# Designing a minibinder against a Streptomyces polyketide synthase

The target was a polyketide synthase from an unclassified Streptomyces, possibly a single domain of it: MSSNIHPHSQEGLEAWLAEQIATHVGVPSGQILPDVDFADHGLESVSAFVLCGDIETYLDLAIEPTAAWDHPTVRALAQYLRGQLDLRDGPELSGLGSAKDHGGAGS

The starting minibinder was: NNYPLSPRMRSFIRKLPEEEIEKLIKQAERKIKELEKEDPESELKQKYIELRKELEKALKEIREARNN

Folding the sequences together gives this model.
């Protein structure tokens, strides 16, 4: 069954982050669990710096350099990123890409 | 010298304690050695090399400022 998860959804961000962390620590992405601290997966502080840069590139989003320390699990960091995307773009609506007319907030 | 570090990241690194910068340099060196053995063509290796350069630059600047 192929995945239809939206890449910027909570689930899509979790999947993407798990893949990045797996690459940094050298394990298959299935070993990266969403509620386990990055340090317990073997992610070192130096790798967390690189991860933050990759996040900024992937999402075209400025984040705090400390984001991976402040939100040190896949689930927590994905929640932070989802919130940052909401601040930039407005809340994502499930199932549709037409949410830009949702609130009509100026920007 | 701008990739992978943004100006915000470079500014953050300069605010770190000297001992934390030294720790990060050692971590980067270890990652580079591991990737040279396991995946020498890795873009990730290059990212660690660039980060190490920025960390060493920041460390040198902190030490020079202390001598003033």
């Amino acid at each position: 069954m192929s995945s239809n998860i939206h890449p910027h959804s909570q689930e899509g961000l979790e999947a993407w982050l798990a893949e990045q962390i797996a690459t940094h620590v050298g394990v298959p992405s299935g070993q990266i669990l969403p509620d386990v601290d990055f340090a317990d997966h073997g992610l070192e502080s130096v790798s967390a710096f690189v991860l933050c840069g990759d996040i900024e590139t992937y999402l075209d989003l400025a984040i705090e350099p400390t984001a991976a320390w402040d939100h040190p699990t896949v689930r927590a960091l994905a929640q932070y990123l989802r919130g940052q995307l909401d601040l930039r773009d407005g809340p994502e609506l499930s199932g549709l890409g037409s949410a830009k007319d949702h609130g009509g907030a100026g920007s | 010298n701008n990739y992978p570090l943004s100006p915000r990241m470079r500014s953050f690194i300069r605010k770190l304690p000297e001992e934390e910068i030294e720790k990060l340099i050692k971590q980067a060196e270890r990652k580079i050695k591991e990737l040279e053995k396991e995946d020498p063509e890795s873009e990730l290796k290059q990212k660690y090399i660039e980060l190490r350069k920025e960390l060493e630059k920041a460390l040198k600047e902190i030490r020079e400022a202390r001598n003033n």

All structures and binding outcomes described here were predicted by computation, not measured.

Step 1. The binder received phenylalanine in place of Leu44 and glutamate in place of Tyr48, both in helix 3. Leu44 had rested against target Thr23 and His24, while Tyr48 had hydrogen-bonded to target His24 and Ser47 and lain against Val46, Ser47 and Val50. The pair was predicted to be severely damaging, and the starting design was kept. The variant could not be placed reliably on the target. A charge beside two valines may have been costly, but the phenylalanine could also have contributed.

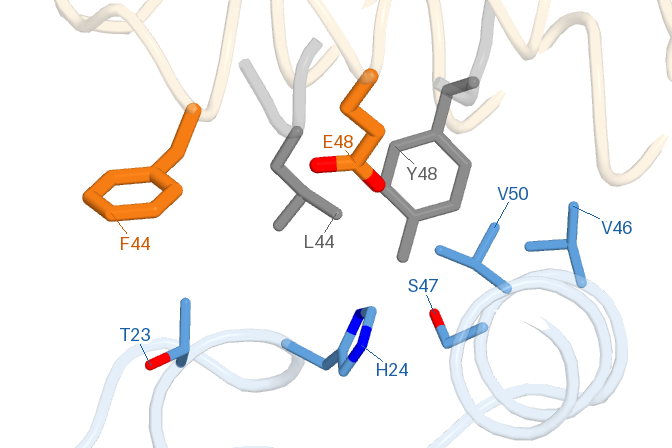
Glutamate in place of Tyr48 and phenylalanine in place of Leu44, overlaid on the earlier pose, with old side chains gray, new ones orange and target Thr23, His24, Val46, Ser47 and Val50 blue. Here and below, any dashes link polar atoms that lie close in one sampled model; a bond that most other predictions lack is treated as absent in the text.

Step 2. Leucine went in place of Arg8 in helix 1, and tryptophan in place of Gln27 in helix 2. Arg8 had formed a salt bridge with target Glu64; Gln27 had touched target Glu44 and Val46 and hydrogen-bonded to the Val46 backbone. By the model, this variant was far less likely to bind than the starting design. No dependable bound structure emerged, so a lost charge pair and crowding by the large indole ring remained only possible explanations.

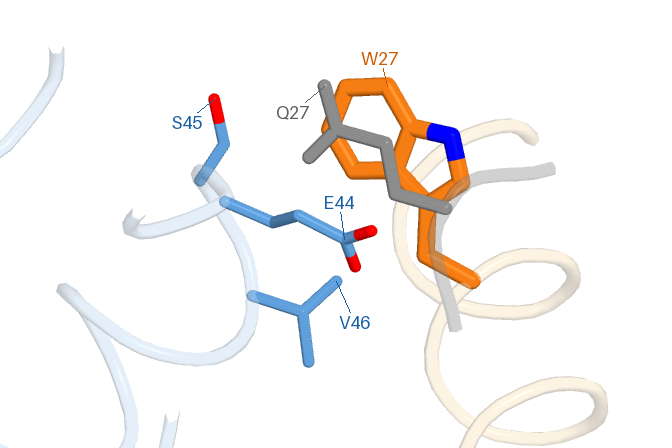
Tryptophan in place of Gln27, with target Glu44, Ser45 and Val46.

Step 3. The changes were tyrosine in place of Phe12, in helix 1, and valine in place of Gln27. Phe12 had sat against target Phe49, Pro65 and Thr66, and Gln27 had bonded to the backbone of target Val46. Together they were predicted to be highly damaging and were dropped. Both new residues kept the old neighbours, but valine could not make the hydrogen bond. An awkwardly buried tyrosine hydroxyl or valine's poor fit to a helix might have been responsible.

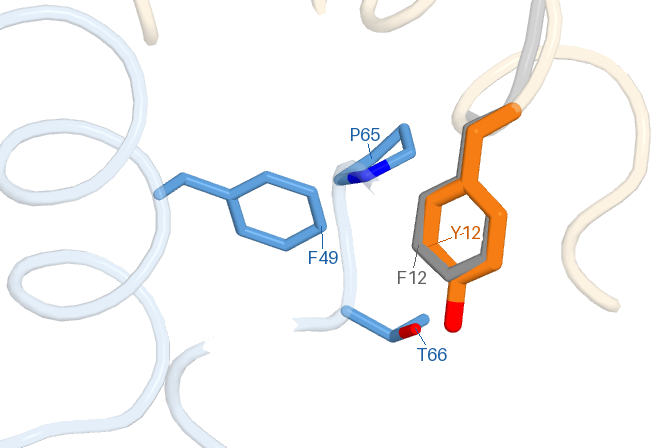
Tyrosine in place of Phe12, with target Phe49, Pro65 and Thr66.

Step 4. Alanine was put in place of Ser6, in the opening loop, and glycine in place of Met9, in helix 1. Ser6 had only grazed target Glu56, whereas Met9 had pressed against target Phe49 and Pro65. The result was less likely to bind, by the model. Ala6 settled against Glu56, but Gly9 hardly reached Pro65, and binder Arg8 lost its salt bridge. Removing methionine's nonpolar side chain was a plausible cause, though it was not tested alone.

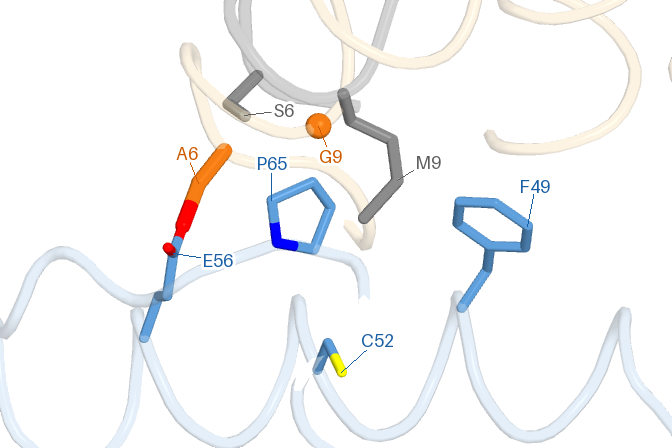
Glycine in place of Met9 and alanine in place of Ser6, with target Phe49, Cys52, Glu56 and Pro65.

Step 5. Serine was tried in place of Lys31, a helix 2 residue that had hydrogen-bonded to the backbone of target His24. This change was predicted to be damaging, so lysine stayed. Ser31 lost that bond and made only glancing contact with target Glu44. Serine is polar, but it was probably too short to reach a partner across this gap.

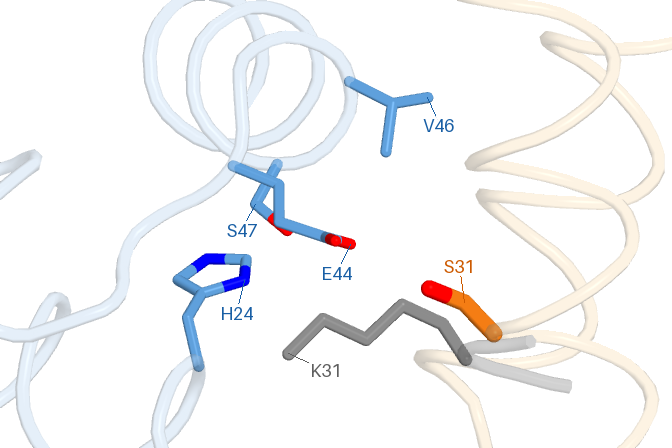
Serine in place of Lys31, with target His24, Glu44, Val46 and Ser47.

Step 6. This step put serine in place of Phe12, whose ring had lain against target Phe49, Pro65 and Thr66. By the model, the binder became less likely to bind, and the starting design remained the best design so far. Ser12 merely brushed Pro65. A small polar group presumably left uncovered the largely nonpolar patch that the ring had shielded from water.

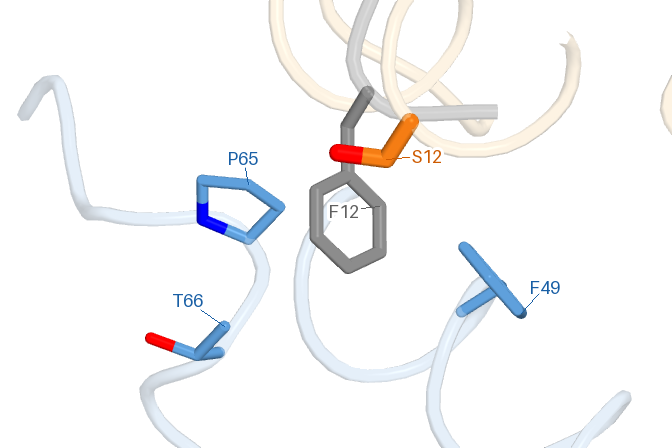
Serine in place of Phe12, with target Phe49, Pro65 and Thr66.

Step 7. The binder took leucine in place of Ile13, in helix 1, and valine in place of Glu54, in helix 3. Ile13 had leaned on target Phe49, while Glu54 had made no lasting contact with the target. The pair was predicted to be advantageous, and both changes were carried forward. Leu13 still met Phe49, and Val54 likewise had no regular partner, so the contacts did not explain the gain. Leucine generally suits helices better than isoleucine, but neither change could be credited separately.

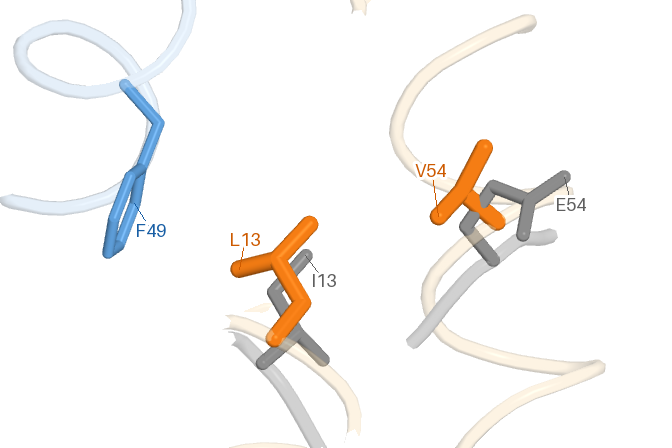
Leucine in place of Ile13 and valine in place of Glu54, with target Phe49.

Step 8. Leucine went in place of Phe12, the helix 1 neighbour of target Phe49, Pro65 and Thr66. Compared with the best design so far, this variant was less likely to bind, by the model. Leu12 kept Pro65 and Thr66 but missed Phe49. Elsewhere, binder Tyr3 gained contacts with target Val50 and Gly53, while binder Ser6 lost a hydrogen bond to target Glu56 and binder Leu44 left target Thr23. Being nonpolar was apparently not enough at position 12, where a broad, flat ring probably fitted better.

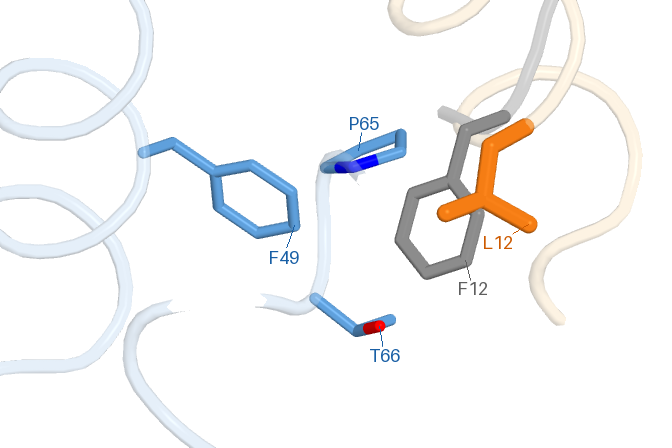
Leucine in place of Phe12, with target Phe49, Pro65 and Thr66.

Step 9. Serine was put in place of Gln27, which had touched target Glu44 and Val46 and bonded to the latter's backbone. The change was predicted to be tolerated, but offered no gain and was not kept. Ser27 retained only the packing against Val46, suggesting that the hydrogen bond was dispensable. Losing that bond was therefore unlikely to be the whole explanation for step 3.

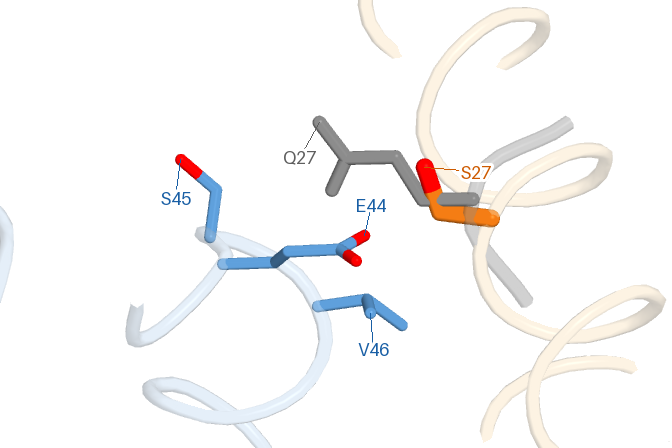
Serine in place of Gln27, with target Glu44, Ser45 and Val46.

Step 10. Helix 3 received methionine in place of Leu51, which in the best design so far had rested on target Val46 and Val50. By the model, the new design was more likely to bind, and it became the basis for later steps. Met51 lay against target Phe49 and Val50. Binder Gln27 also gained a hydrogen bond to the backbone of target Ser45, while binder Lys31 lost a salt bridge with target Glu44. Methionine's longer, flexible chain probably helped by reaching the aromatic ring, a favorable partner for sulfur.

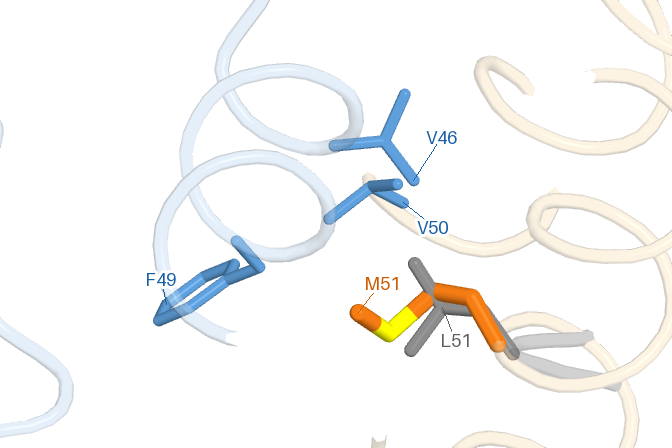
Methionine in place of Leu51, with target Val46, Phe49 and Val50.

Step 11. Isoleucine was tried in place of Phe12, which still spanned target Phe49, Pro65 and Thr66. It was predicted to be damaging, and phenylalanine stayed. Ile12 held only Pro65, although binder Met9 picked up target Cys52. As with leucine, a branched aliphatic side chain seemed a poor substitute for the ring's shape.

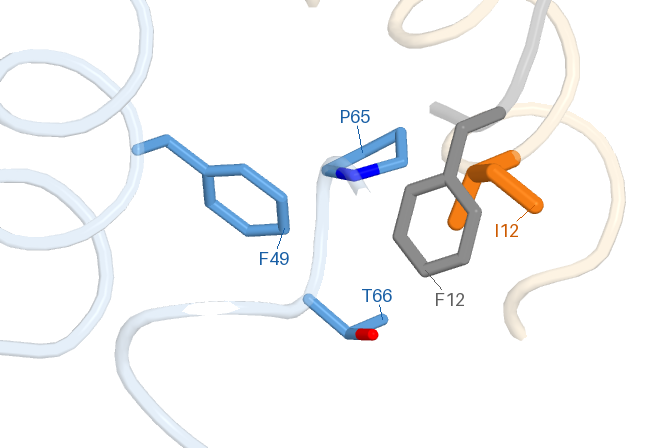
Isoleucine in place of Phe12, with target Phe49, Pro65 and Thr66.

Step 12. Two binder loops were changed, with phenylalanine in place of Tyr3 and asparagine in place of Glu41. Neither old residue had touched the target consistently. The variant was about as likely to bind as before, by the model, and was not adopted. The new residues also lacked stable contacts, which probably explained why removing a hydroxyl and a charge mattered so little.

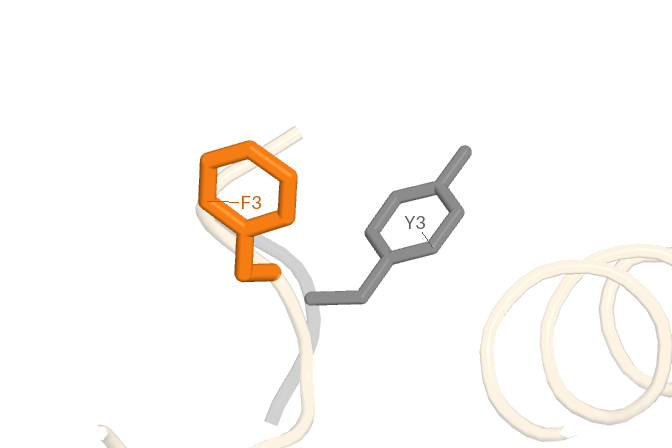
Phenylalanine in place of Tyr3, with no target residue near enough to be drawn.

Step 13. Valine went in place of Leu13, which had sat against target Phe49. This was predicted to be tolerated, with no advantage, so leucine remained. Val13 scarcely reached Phe49, while binder Met9 gained contact with target Cys52. Either close packing from position 13 was not essential, or the nearby methionine made up for it.

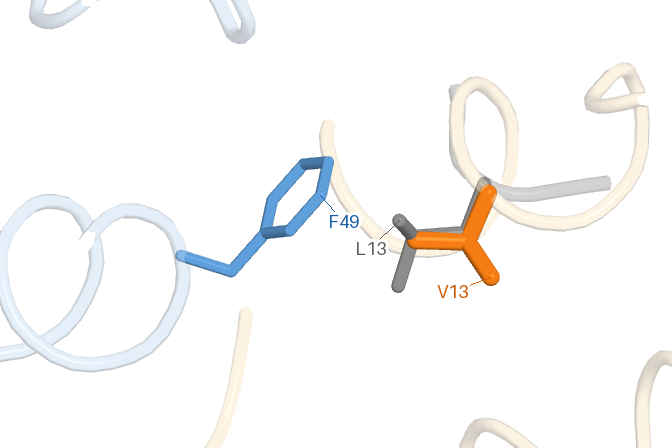
Valine in place of Leu13, with target Phe49.

Step 14. Helix 1 received proline in place of Arg8 and tyrosine in place of Leu13. By this stage Arg8 had been hydrogen-bonding to the backbone of target Ile63 and lying along Pro65, while Leu13 had touched target Phe49. By the model, the variant was much less likely to bind. Pro8 only skimmed Pro65, and Tyr13 met Phe49. Binder Met9 traded target Phe49 for Cys52, and binder Gln27 lost its contact with target Glu44 and its bond to Ser45. Proline's inability to donate a hydrogen bond, or tyrosine's bulk displacing Met9, could have unsettled the interface.

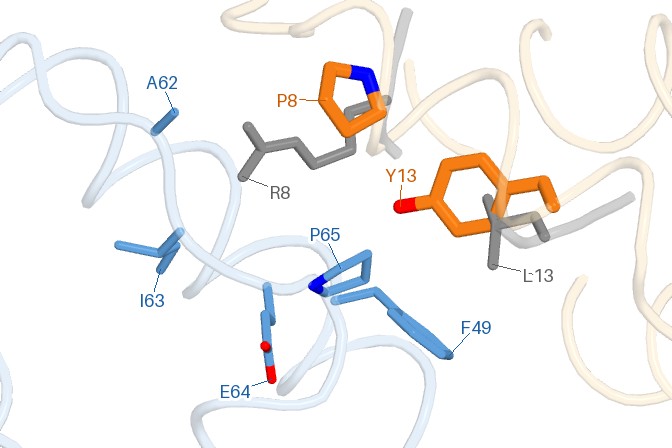
Proline in place of Arg8 and tyrosine in place of Leu13, with target Phe49, Ala62, Ile63, Glu64 and Pro65.

Step 15. The changes were arginine in place of Pro4, a loop residue with no regular target contact, and glycine in place of Leu24, which had reached from helix 2 to target Ser45, Val46 and Phe49. The combination was predicted to be damaging and was discarded. Arg4 found no lasting partner, and Gly24 made only faint contact with Val46. Glycine may have left a cavity and loosened the helix, although an effect of the loop change could not be excluded.

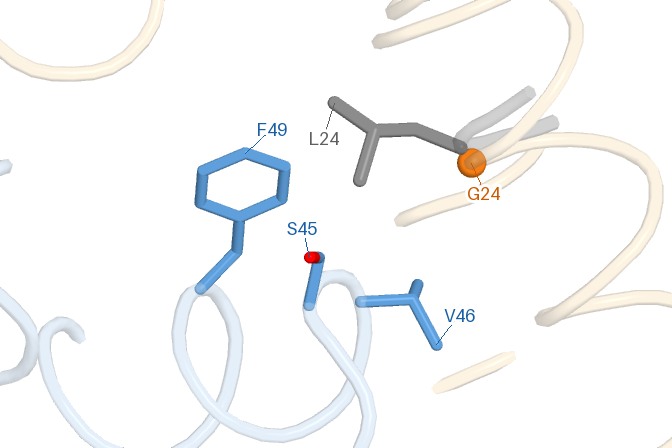
Glycine in place of Leu24, with target Ser45, Val46 and Phe49.

Step 16. Valine was put in place of Lys47 in helix 3. The lysine had stretched across target Val50 and Asp54, forming a salt bridge with the aspartate. The change left the binder less likely to bind, by the model, and was not kept. Val47 touched only Val50, while binder Met9 gained target Cys52. Lysine probably suited the site because it offered both a hydrocarbon stem for packing and a positive tip for the acid.

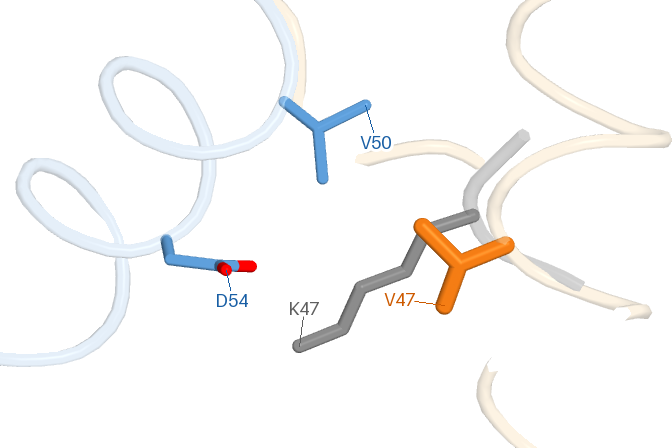
Valine in place of Lys47, with target Val50 and Asp54.

Step 17. This step combined leucine in place of Phe12 with leucine in place of Arg30, in helix 2. Phe12 had covered target Phe49, Pro65 and Thr66, and Arg30 had formed a salt bridge with target Glu44. The pair was predicted to be damaging. This time Leu12 kept all three neighbours, but Leu30 had no consistent contact, and binder Gln27 lost its bond to target Ser45. Because Leu12 alone had been unfavorable in step 8, the cost of losing the salt bridge remained uncertain.

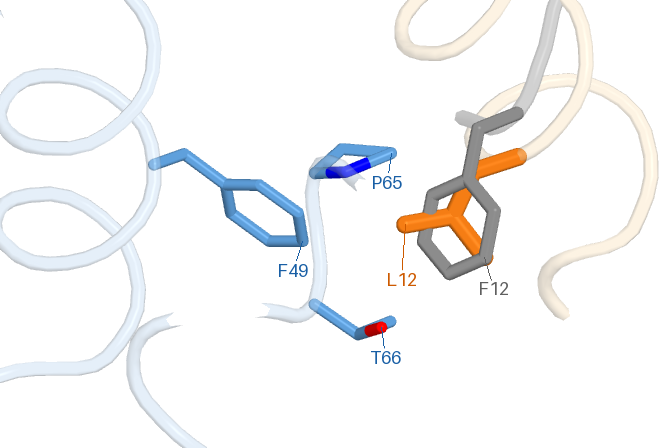
Leucine in place of Phe12, with target Phe49, Pro65 and Thr66.

Step 18. Glutamine went in place of Lys31, which had hydrogen-bonded to the backbone of target His24. The change was predicted to be tolerated but no better, so lysine was retained. Gln31 hydrogen-bonded to target Glu44 instead. Set beside the serine of step 5, this suggested that reaching a polar partner mattered more here than carrying a charge.

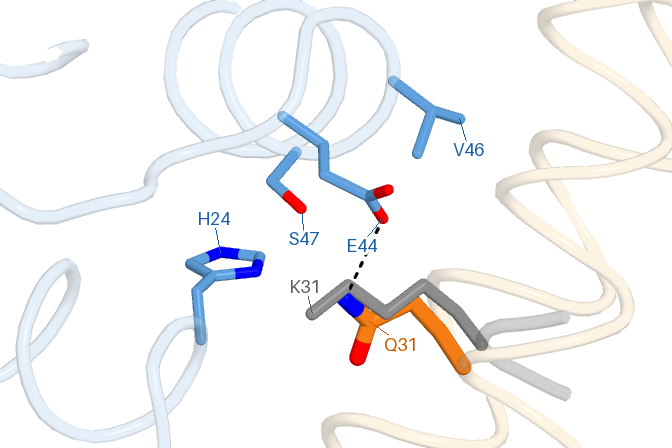
Glutamine in place of Lys31, with target His24, Glu44, Val46 and Ser47.

The best design overall came from step 10 and carried leucine in place of Ile13, methionine in place of Leu51 and valine in place of Glu54. By the model, it was far more likely to bind than the starting design, and its interface was predicted with confidence.

Its sequence was: NNYPLSPRMRSFLRKLPEEEIEKLIKQAERKIKELEKEDPESELKQKYIEMRKVLEKALKEIREARNN

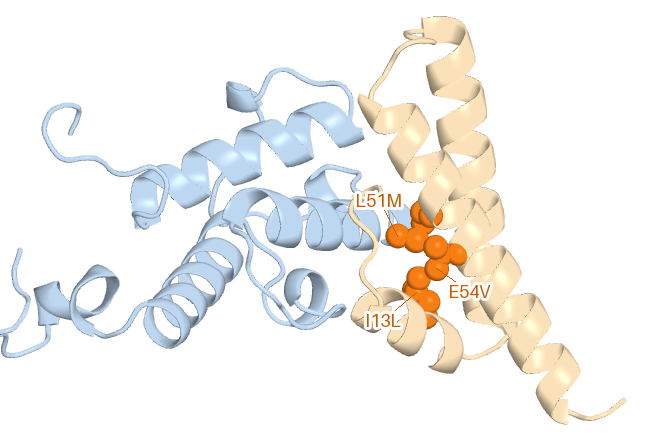
The whole final complex, with the target pale blue, the binder pale orange and the side chains that differ from the start shown as orange spheres.

The predictions favored a binder that surrounded target Val46, Phe49, Val50 and Pro65 with nonpolar side chains. The clearest preference was for phenylalanine at binder position 12, where serine, leucine and isoleucine each fell short, and methionine was preferred to leucine at 51. Binder Met9 and Leu24 completed this core, with Leu44 and the hydrogen-bonding Tyr48 extending it toward target His24, though these four were changed only in pairs. Position 13 accepted leucine or valine.

Around that core, the predictions favored lysine at binder position 47, facing target Asp54, and a long polar side chain, lysine or glutamine, at 31. Position 27 accepted glutamine or serine, while the case for binder Arg8 and Arg30 rested on paired changes. The predictions argued against removing the ring at 12 or cutting positions 31 and 47 down to short side chains. Less certainly, they also disfavored glycine or proline at helical contact positions, tryptophan at 27 and a negative charge at 48.